User: The target is a CYTH domain-containing protein from candidate phyla bacteria, and the binder is an antibody Fv.

Target: MKFEISLKKENLLNIMRRTGYAPEPPAPSGEEVYYRSLGGRYPRFHIYARMLPEEKMAIANLHLDQKQPSYQGMASHGGEYDGQAVELEAARVKSMTG

Starting design: VH: QVQLVQSGAEVKKPGASVKVSCKAFGYTFTNYFIHWVRQAPGQGLEWVGWILPETGFTNYAQKFQGRVTMTRDTSISTAYMELSRLRSDDTAVYYCARLDAQSSDEYYMDYWGQGTMVTVSS VL: DIQMTQSPSSVSASVGDRVTIACRASQSIGNYLNWYQQRPGKAPQLLIYAASKLASGVPSRFSGSGSGTDFTLTINSLQPEDFATYYCQQSDSLPLTFGGGTKLEIK

Backbone model:
């Protein structure tokens, strides 16, 4: 799920820290990577952020990652749950940006 | 001074529902998952699920899916677990425990409630 | 789901003894393994997290080791208050799962 984060008032790392996200090494694409766990190492949210410095903005791409992303039996039960989880998390992060 | 205080023991008949409360003291309630773990008499620990109080988001163990509902009231720092269609093998002590939702790559339940005995008998 | 197997299920020991308790995961969990102590009639208490890190206030006679699938809790020089049940718990993946417990009894 993609959404915009304004960087006009504070940098992305500060926004991520106060929303509970920790940094990871950048993606090979150069995107900044952040994660937030959900009561265990997996599942976890990941944010891949493309920086738009001239616009003082980042494009965040939020995913919910599973340890076993190809697990077919779990996918049918987790897919609807994952979609709601991602939407709520995106709303939470957006509400905390300023 | 961190403390989780649970509601008192319950005796229920098969087919009824029970709602257990867990009130948090001494920390920022919305920064921690509340996990629910049960223990049948003389047996081990079984994870029921968690709620994240900040969002109301939940995750339930598959065996409880459809029978358990976890809720919270952030204004009084209280989490709830409701288990419906009770049967005799739901007889257990039910614990709440917190897990830091803001921490780095470390996942442990550092503070537990005192437990709530739920007895299901005819 | 990740199954956690503890051994032994019970052990008899004397004050001052050294005891080891084994825990095995059905798949690799890295170091995402916790140990809890439960005294009779009480809630579990965290002893060890991240396989080997002592929780706050836990005496140094407790130690944890292992990674991947095989883990050990060691109690050096047992004290009277250590006679309890011990549970390992994996925190690598939901659902969180516990070992069956090891009851440590006075000999």
């Amino acid at each position: 799920m993609k959404f915009e984060i304004s960087l006009k008032k504070e940098n992305l790392l500060n926004i991520m820290r106060r929303t509970g996200y920790a940094p990871e090494p950048p993606a090979p694409s150069g995107e900044e990577v952040y994660y937030r766990s959900l009561g265990g190492r997996y599942p976890r949210f990941h944010i891949y952020a493309r920086m738009l410095p001239e616009e003082k903005m980042a494009i965040a791409n939020l995913h919910l990652d599973q340890k076993q992303p190809s697990y077919q039996g779990m996918a049918s039960h987790g897919g609807e749950y994952d979609g709601q989880a991602v939407e709520l998390e995106a709303a939470r992060v957006k509400s905390m940006t300023g | 001074q961190v403390q989780l205080v649970q509601s008192g023991a319950e005796v229920k008949k098969p087919g009824a529902s029970v709602k257990v409360s867990c009130k948090a003291f001494g920390y920022t309630f919305t920064n921690y998952f509340i996990h629910w773990v049960r223990q049948a008499p003389g047996q081990g620990l079984e994870w029921v699920g968690w709620i994240l109080p900040e969002t109301g988001f939940t995750n339930y163990a598959q065996k409880f899916q459809g029978r358990v509902t976890m809720t919270r009231d952030t204004s009084i720092s209280t989490a709830y677990m409701e288990l419906s269609r009770l049967r005799s093998d739901d007889t257990a002590v039910y614990y709440c425990a917190r897990l830091d939702a803001q921490s780095s790559d470390e996942y442990y339940m550092d503070y537990w409630g005192q437990g709530t005995m739920v007895t299901v008998s005819s | 789901d990740i199954q956690m197997t503890q051994s032994p299920s019970s052990v008899s020991a004397s004050v001052g003894d050294r005891v080891t308790i084994a825990c095995r995961a059905s798949q690799s969990i890295g170091n995402y393994l916790n140990w809890y102590q439960q005294r009779p009639g009480k809630a579990p208490q965290l002893l060890i997290y991240a396989a080997s890190k002592l929780a706050s206030g836990v005496p140094s006679r407790f130690s944890g080791s292992g990674s991947g699938t095989d883990f050990t809790l060691t109690i050096n020089s047992l004290q009277p208050e250590d006679f309890a049940t011990y549970y390992c718990q994996q925190s690598d993946s939901l659902p969180l799962t516990f070992g069956g417990g090891t009851k440590l009894e006075i000999k």

How does the antibody sit?

Advisor: All structures and outcomes here are computed predictions, not measurements. H: and L: mark the heavy and light chains, target residues have no prefix, and numbering is sequential along each chain.

The antibody surrounds the target loop from L38 to P43. H:F33, H:W50 and H:L99 cover the L38 and G39 end, H:Y107 lies against S37, G40 and R41, and CDR-L3 hydrogen-bonds to the loop's backbone. L:D92 forms salt bridges with R41 and K67. In CDR-H2, H:F57 rests on the helical residues Y81, A85 and L88, while H:E54 pairs with R92.

User: What does H:S104->H do in the first round?

Advisor: This CDR-H3 serine only grazes Y35. With histidine, the design is predicted to bind much more tightly and becomes the best design so far. The new residue lies against Y21, A22 and Y35, and its backbone hydrogen-bonds to Y35. The ring probably covers surface that serine cannot reach.

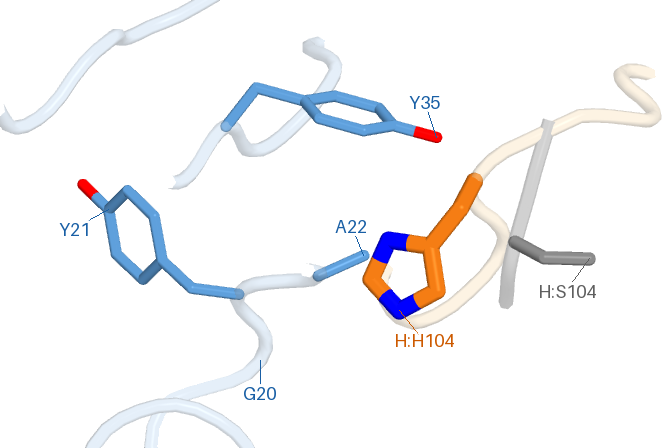
H:S104->H near G20, Y21, A22 and Y35, with the old side chain gray, the new one orange and target residues blue. In every panel, a dashed line is a polar contact in that particular model; the text goes by what most predictions agree on, which may be fewer bonds.

User: And L:L94->A?

Advisor: The CDR-L3 leucine touches P43 and makes a backbone hydrogen bond with Y42. Predicted binding is stronger with alanine, so the swap is kept. The bond survives, though the P43 contact goes and H:H104 leaves Y21. Meanwhile H:H35 hydrogen-bonds to the G39 backbone, H:W50 meets G39, and H:E54 pairs with R36. A smaller side chain may let the loop settle against the heavy chain.

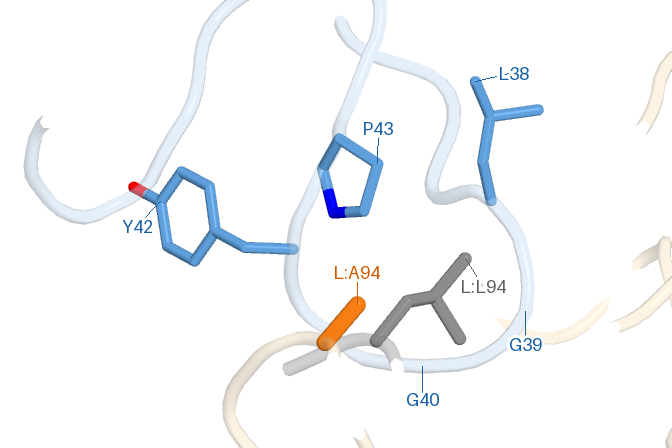
L:L94->A beside L38, G39, G40, Y42 and P43.

User: What about L:D92->A?

Advisor: This CDR-L3 aspartate pairs with R41 and K67 and bonds to Y42 through its backbone. The swap is predicted to weaken binding greatly and is dropped. The backbone bond remains, but the salt bridges vanish, L:S28 and L:S93 lose K67, and H:H104 loses a hydrogen bond to G20. The negative charge likely anchors this basic patch.

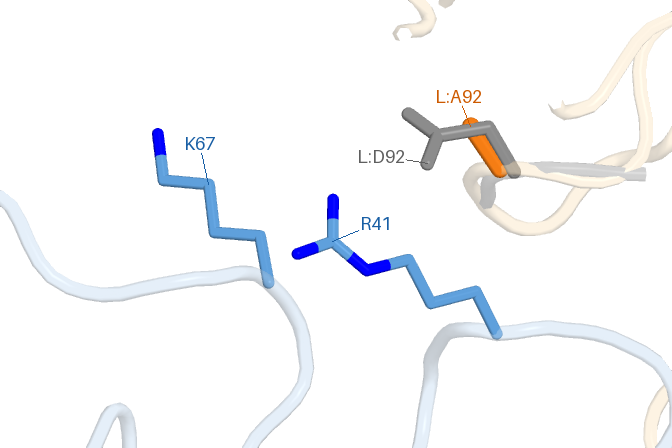
L:D92->A with R41 and K67.

User: How does H:L99->V fare?

Advisor: The leucine, in CDR-H3, rests on G39. The valine variant is predicted to bind more weakly, so leucine stays. Valine hardly reaches G39, and H:F57 trades L88 for L38. Since glycine has no side chain to offer, the antibody probably has to supply the reach.

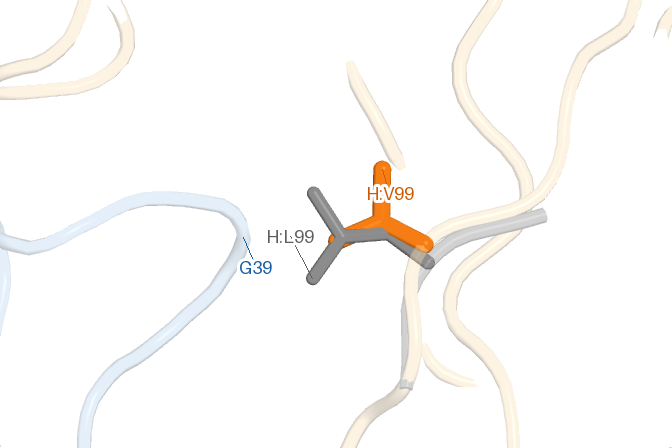
H:L99->V next to G39.

User: What happens with H:F57->Y?

Advisor: In the best design so far, this phenylalanine contacts F45, A85, L88 and E89. Predicted binding is about the same, and the swap is not kept. Tyrosine hydrogen-bonds to the side chain and backbone of E89 but loses A85. The new bonds may only repay the cost of stripping water from the hydroxyl.

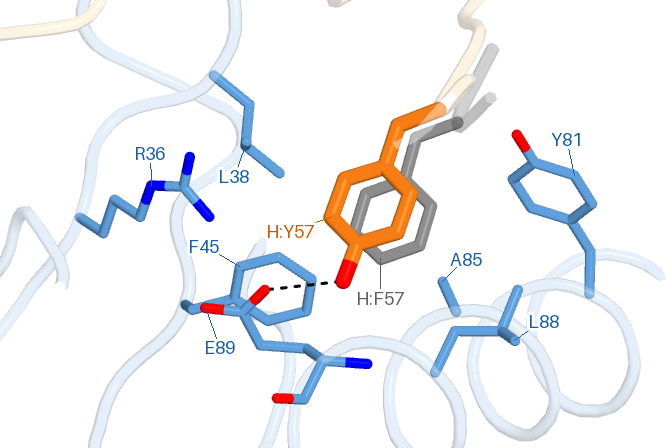
H:F57->Y among F45, A85, L88 and E89.

User: And H:F57->L?

Advisor: The starting point is again phenylalanine against F45, A85, L88 and E89. Leucine is predicted to boost binding and is carried forward. It gives up E89, keeps the others and adds L38 and Y81. A branched side chain seems to fit this hydrophobic patch better than either flat ring.

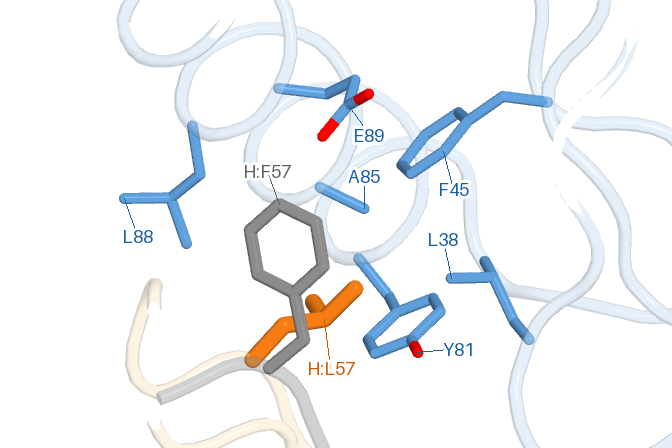
H:F57->L among L38, F45, Y81, A85, L88 and E89.

User: What does L:Y32->K do?

Advisor: This CDR-L1 tyrosine lies against R41. Lysine is predicted to diminish binding and is set aside. It still touches R41, but L:S28 loses its bond to K67, and L:D92 sits less snugly against that lysine. An aromatic ring plausibly suits arginine better than another positive charge does.

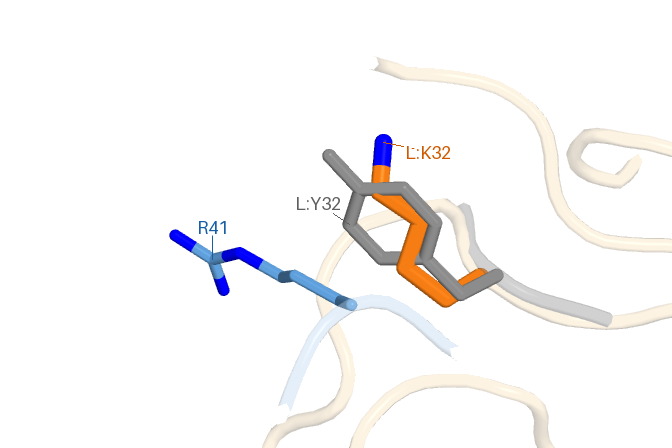
L:Y32->K beside R41.

User: How about H:F33->L?

Advisor: The CDR-H1 phenylalanine covers L38 and G39. Predicted binding is weaker with leucine, so the ring stays. Leucine holds only L38, and H:H35 and H:W50 lose G39 too. H:Y107 picks up G39 and L:D92 gains a backbone bond to R41, apparently without compensating. The ring may help seat the loop.

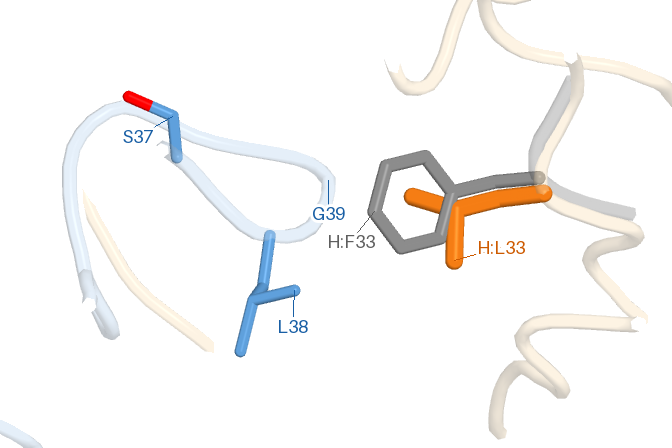
H:F33->L with S37, L38 and G39.

User: And L:Q27->D?

Advisor: This CDR-L1 glutamine just brushes K67. The swap leaves predicted binding essentially unchanged and is not adopted. Aspartate makes no lasting target contact, probably being too short to pair with the lysine.

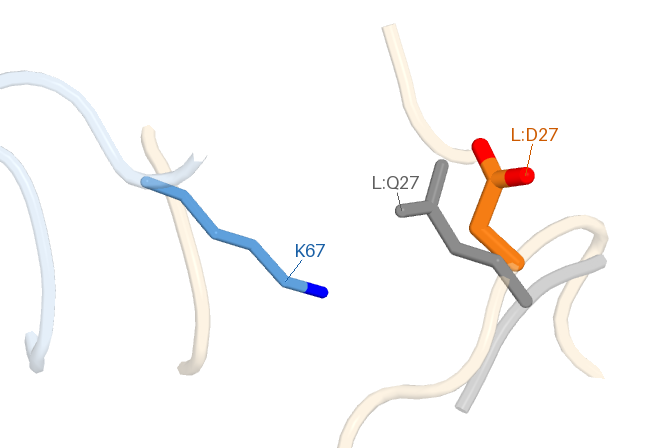
L:Q27->D near K67.

User: What about its neighbor, L:S28->N?

Advisor: The serine hydrogen-bonds to K67 through its backbone. The variant is predicted to bind about as tightly, and serine stays. Asparagine makes the same bond, while H:H104 regains Y21. A backbone contact presumably depends little on which of these side chains is present.

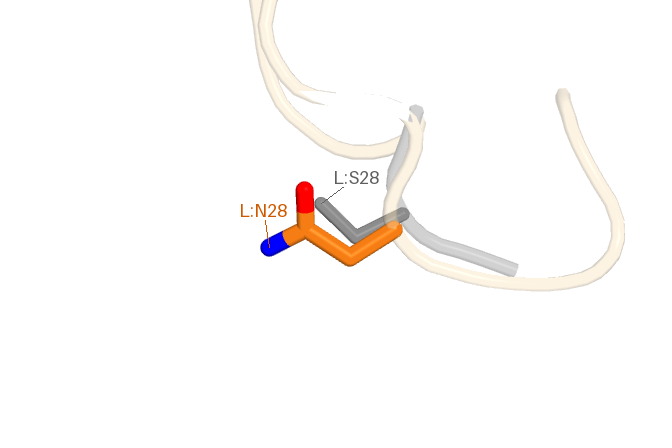
L:S28->N, with no target residue close enough to be drawn.

User: What comes of H:T55->L?

Advisor: This CDR-H2 threonine touches R92. Predicted binding holds level, so the swap is left out. Leucine keeps R92 and reaches L88, but H:L57 loses L88, suggesting that the contact merely changes hands.

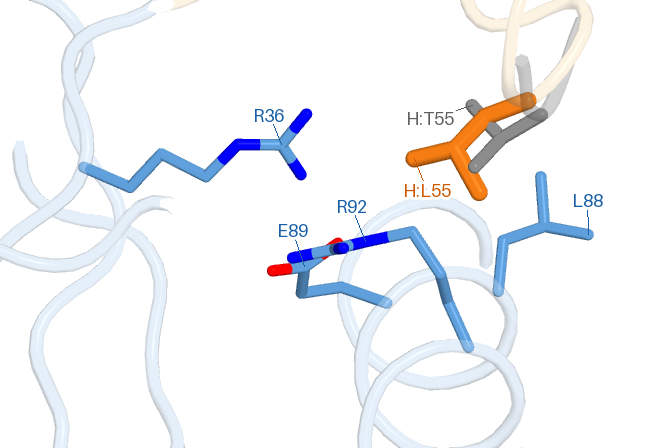
H:T55->L near R36, L88, E89 and R92.

User: And L:S93->A?

Advisor: The CDR-L3 serine sits against K67. Alanine is predicted to make little difference to binding and is not retained. It touches K67 as well, so the hydroxyl appears dispensable.

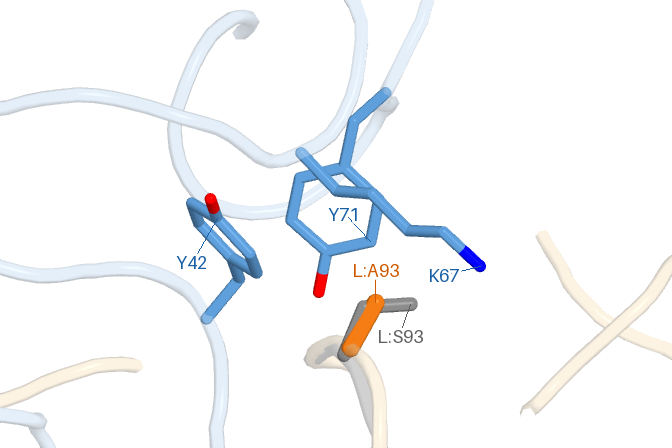
L:S93->A with Y42, K67 and Y71.

User: How does the round with H:L52->D go?

Advisor: This CDR-H2 leucine has only glancing contact with R36. Aspartate is predicted to weaken binding and is discarded. It too only skims R36, while H:E54 loses its salt bridge there and H:L57 loses L38 and F45. An extra acid so near H:E54 may unsettle CDR-H2.

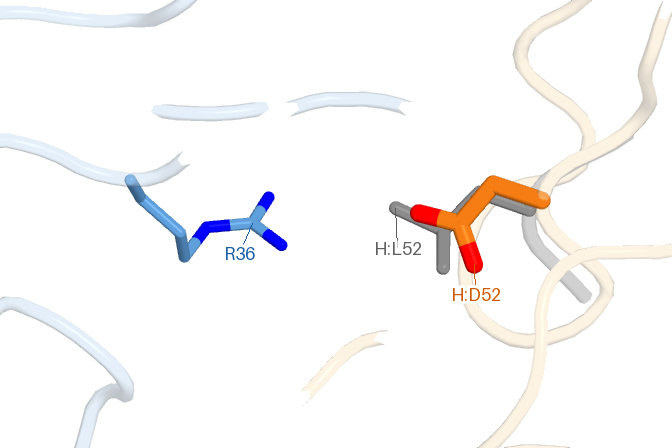
H:L52->D beside R36.

User: What about H:H104->D?

Advisor: The histidine now touches A22 and Y35, bonds to Y35 through its backbone, and hydrogen-bonds to the G20 backbone. With aspartate the design is predicted to bind more weakly, so histidine remains. The A22 and Y35 contacts persist, but the G20 bond goes. Histidine can donate a hydrogen bond to a carbonyl and charged aspartate cannot, which may explain the difference.

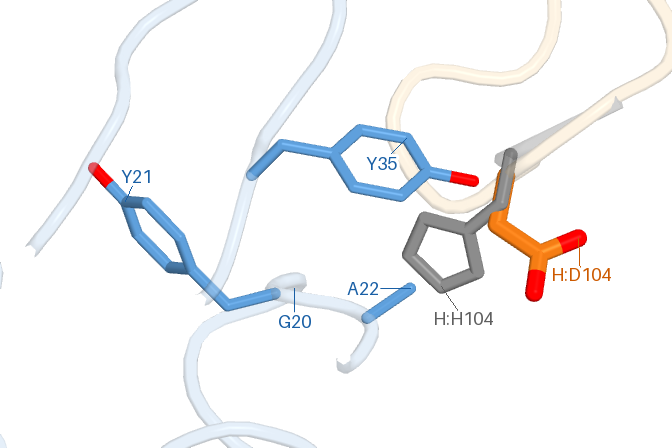
H:H104->D near G20, Y21, A22 and Y35.

User: And H:W50->N?

Advisor: This CDR-H2 tryptophan covers L38 and G39 and hydrogen-bonds to the L38 backbone. The swap is predicted to diminish binding and is dropped. Asparagine scarcely reaches either residue, and H:H35 loses its bond to G39, though H:H104 regains Y21. The indole likely provides both bulk and a well-placed donor.

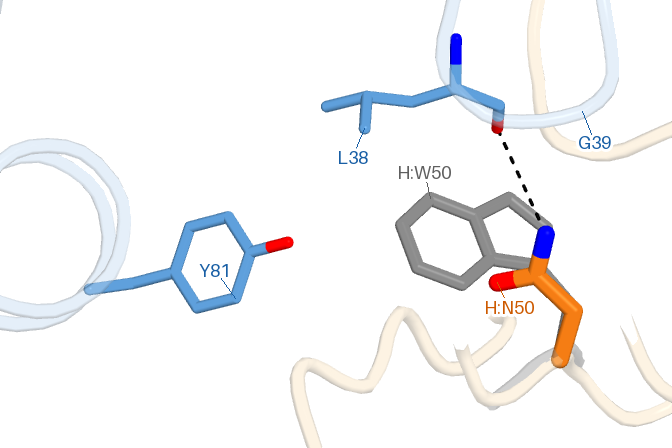
H:W50->N with L38, G39 and Y81.

User: Which design ranks highest overall?

Advisor: The one carrying H:S104->H/L:L94->A/H:F57->L. It is predicted to bind far more tightly than the start, and its interface is modelled with confidence.

Final design: VH: QVQLVQSGAEVKKPGASVKVSCKAFGYTFTNYFIHWVRQAPGQGLEWVGWILPETGLTNYAQKFQGRVTMTRDTSISTAYMELSRLRSDDTAVYYCARLDAQSHDEYYMDYWGQGTMVTVSS VL: DIQMTQSPSSVSASVGDRVTIACRASQSIGNYLNWYQQRPGKAPQLLIYAASKLASGVPSRFSGSGSGTDFTLTINSLQPEDFATYYCQQSDSAPLTFGGGTKLEIK

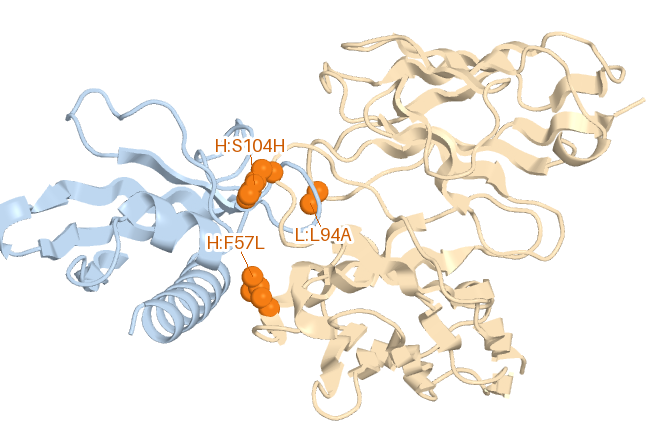
The whole final complex, with the target pale blue, the binder pale orange and the side chains that differ from the start as orange spheres.

User: What does this target want from a binder?

Advisor: The predictions favor a close fit around L38 and G39, with aromatic rings at H:33 and H:50 and leucine's reach at H:99. For R41 and K67, they favor an acid at L:92 above all, with tyrosine at L:32. They also prefer histidine at H:104 beside G20 and Y35, leucine at H:57 on the hydrophobic patch, and a small residue at L:94.

The swaps tried at L:27, L:28, L:93 and H:55 barely alter predicted binding. The changes to avoid are removing the L:92 charge, shrinking the side chains at H:33, H:50 or H:99, putting lysine at L:32 beside R41, and placing aspartate at H:52 or H:104.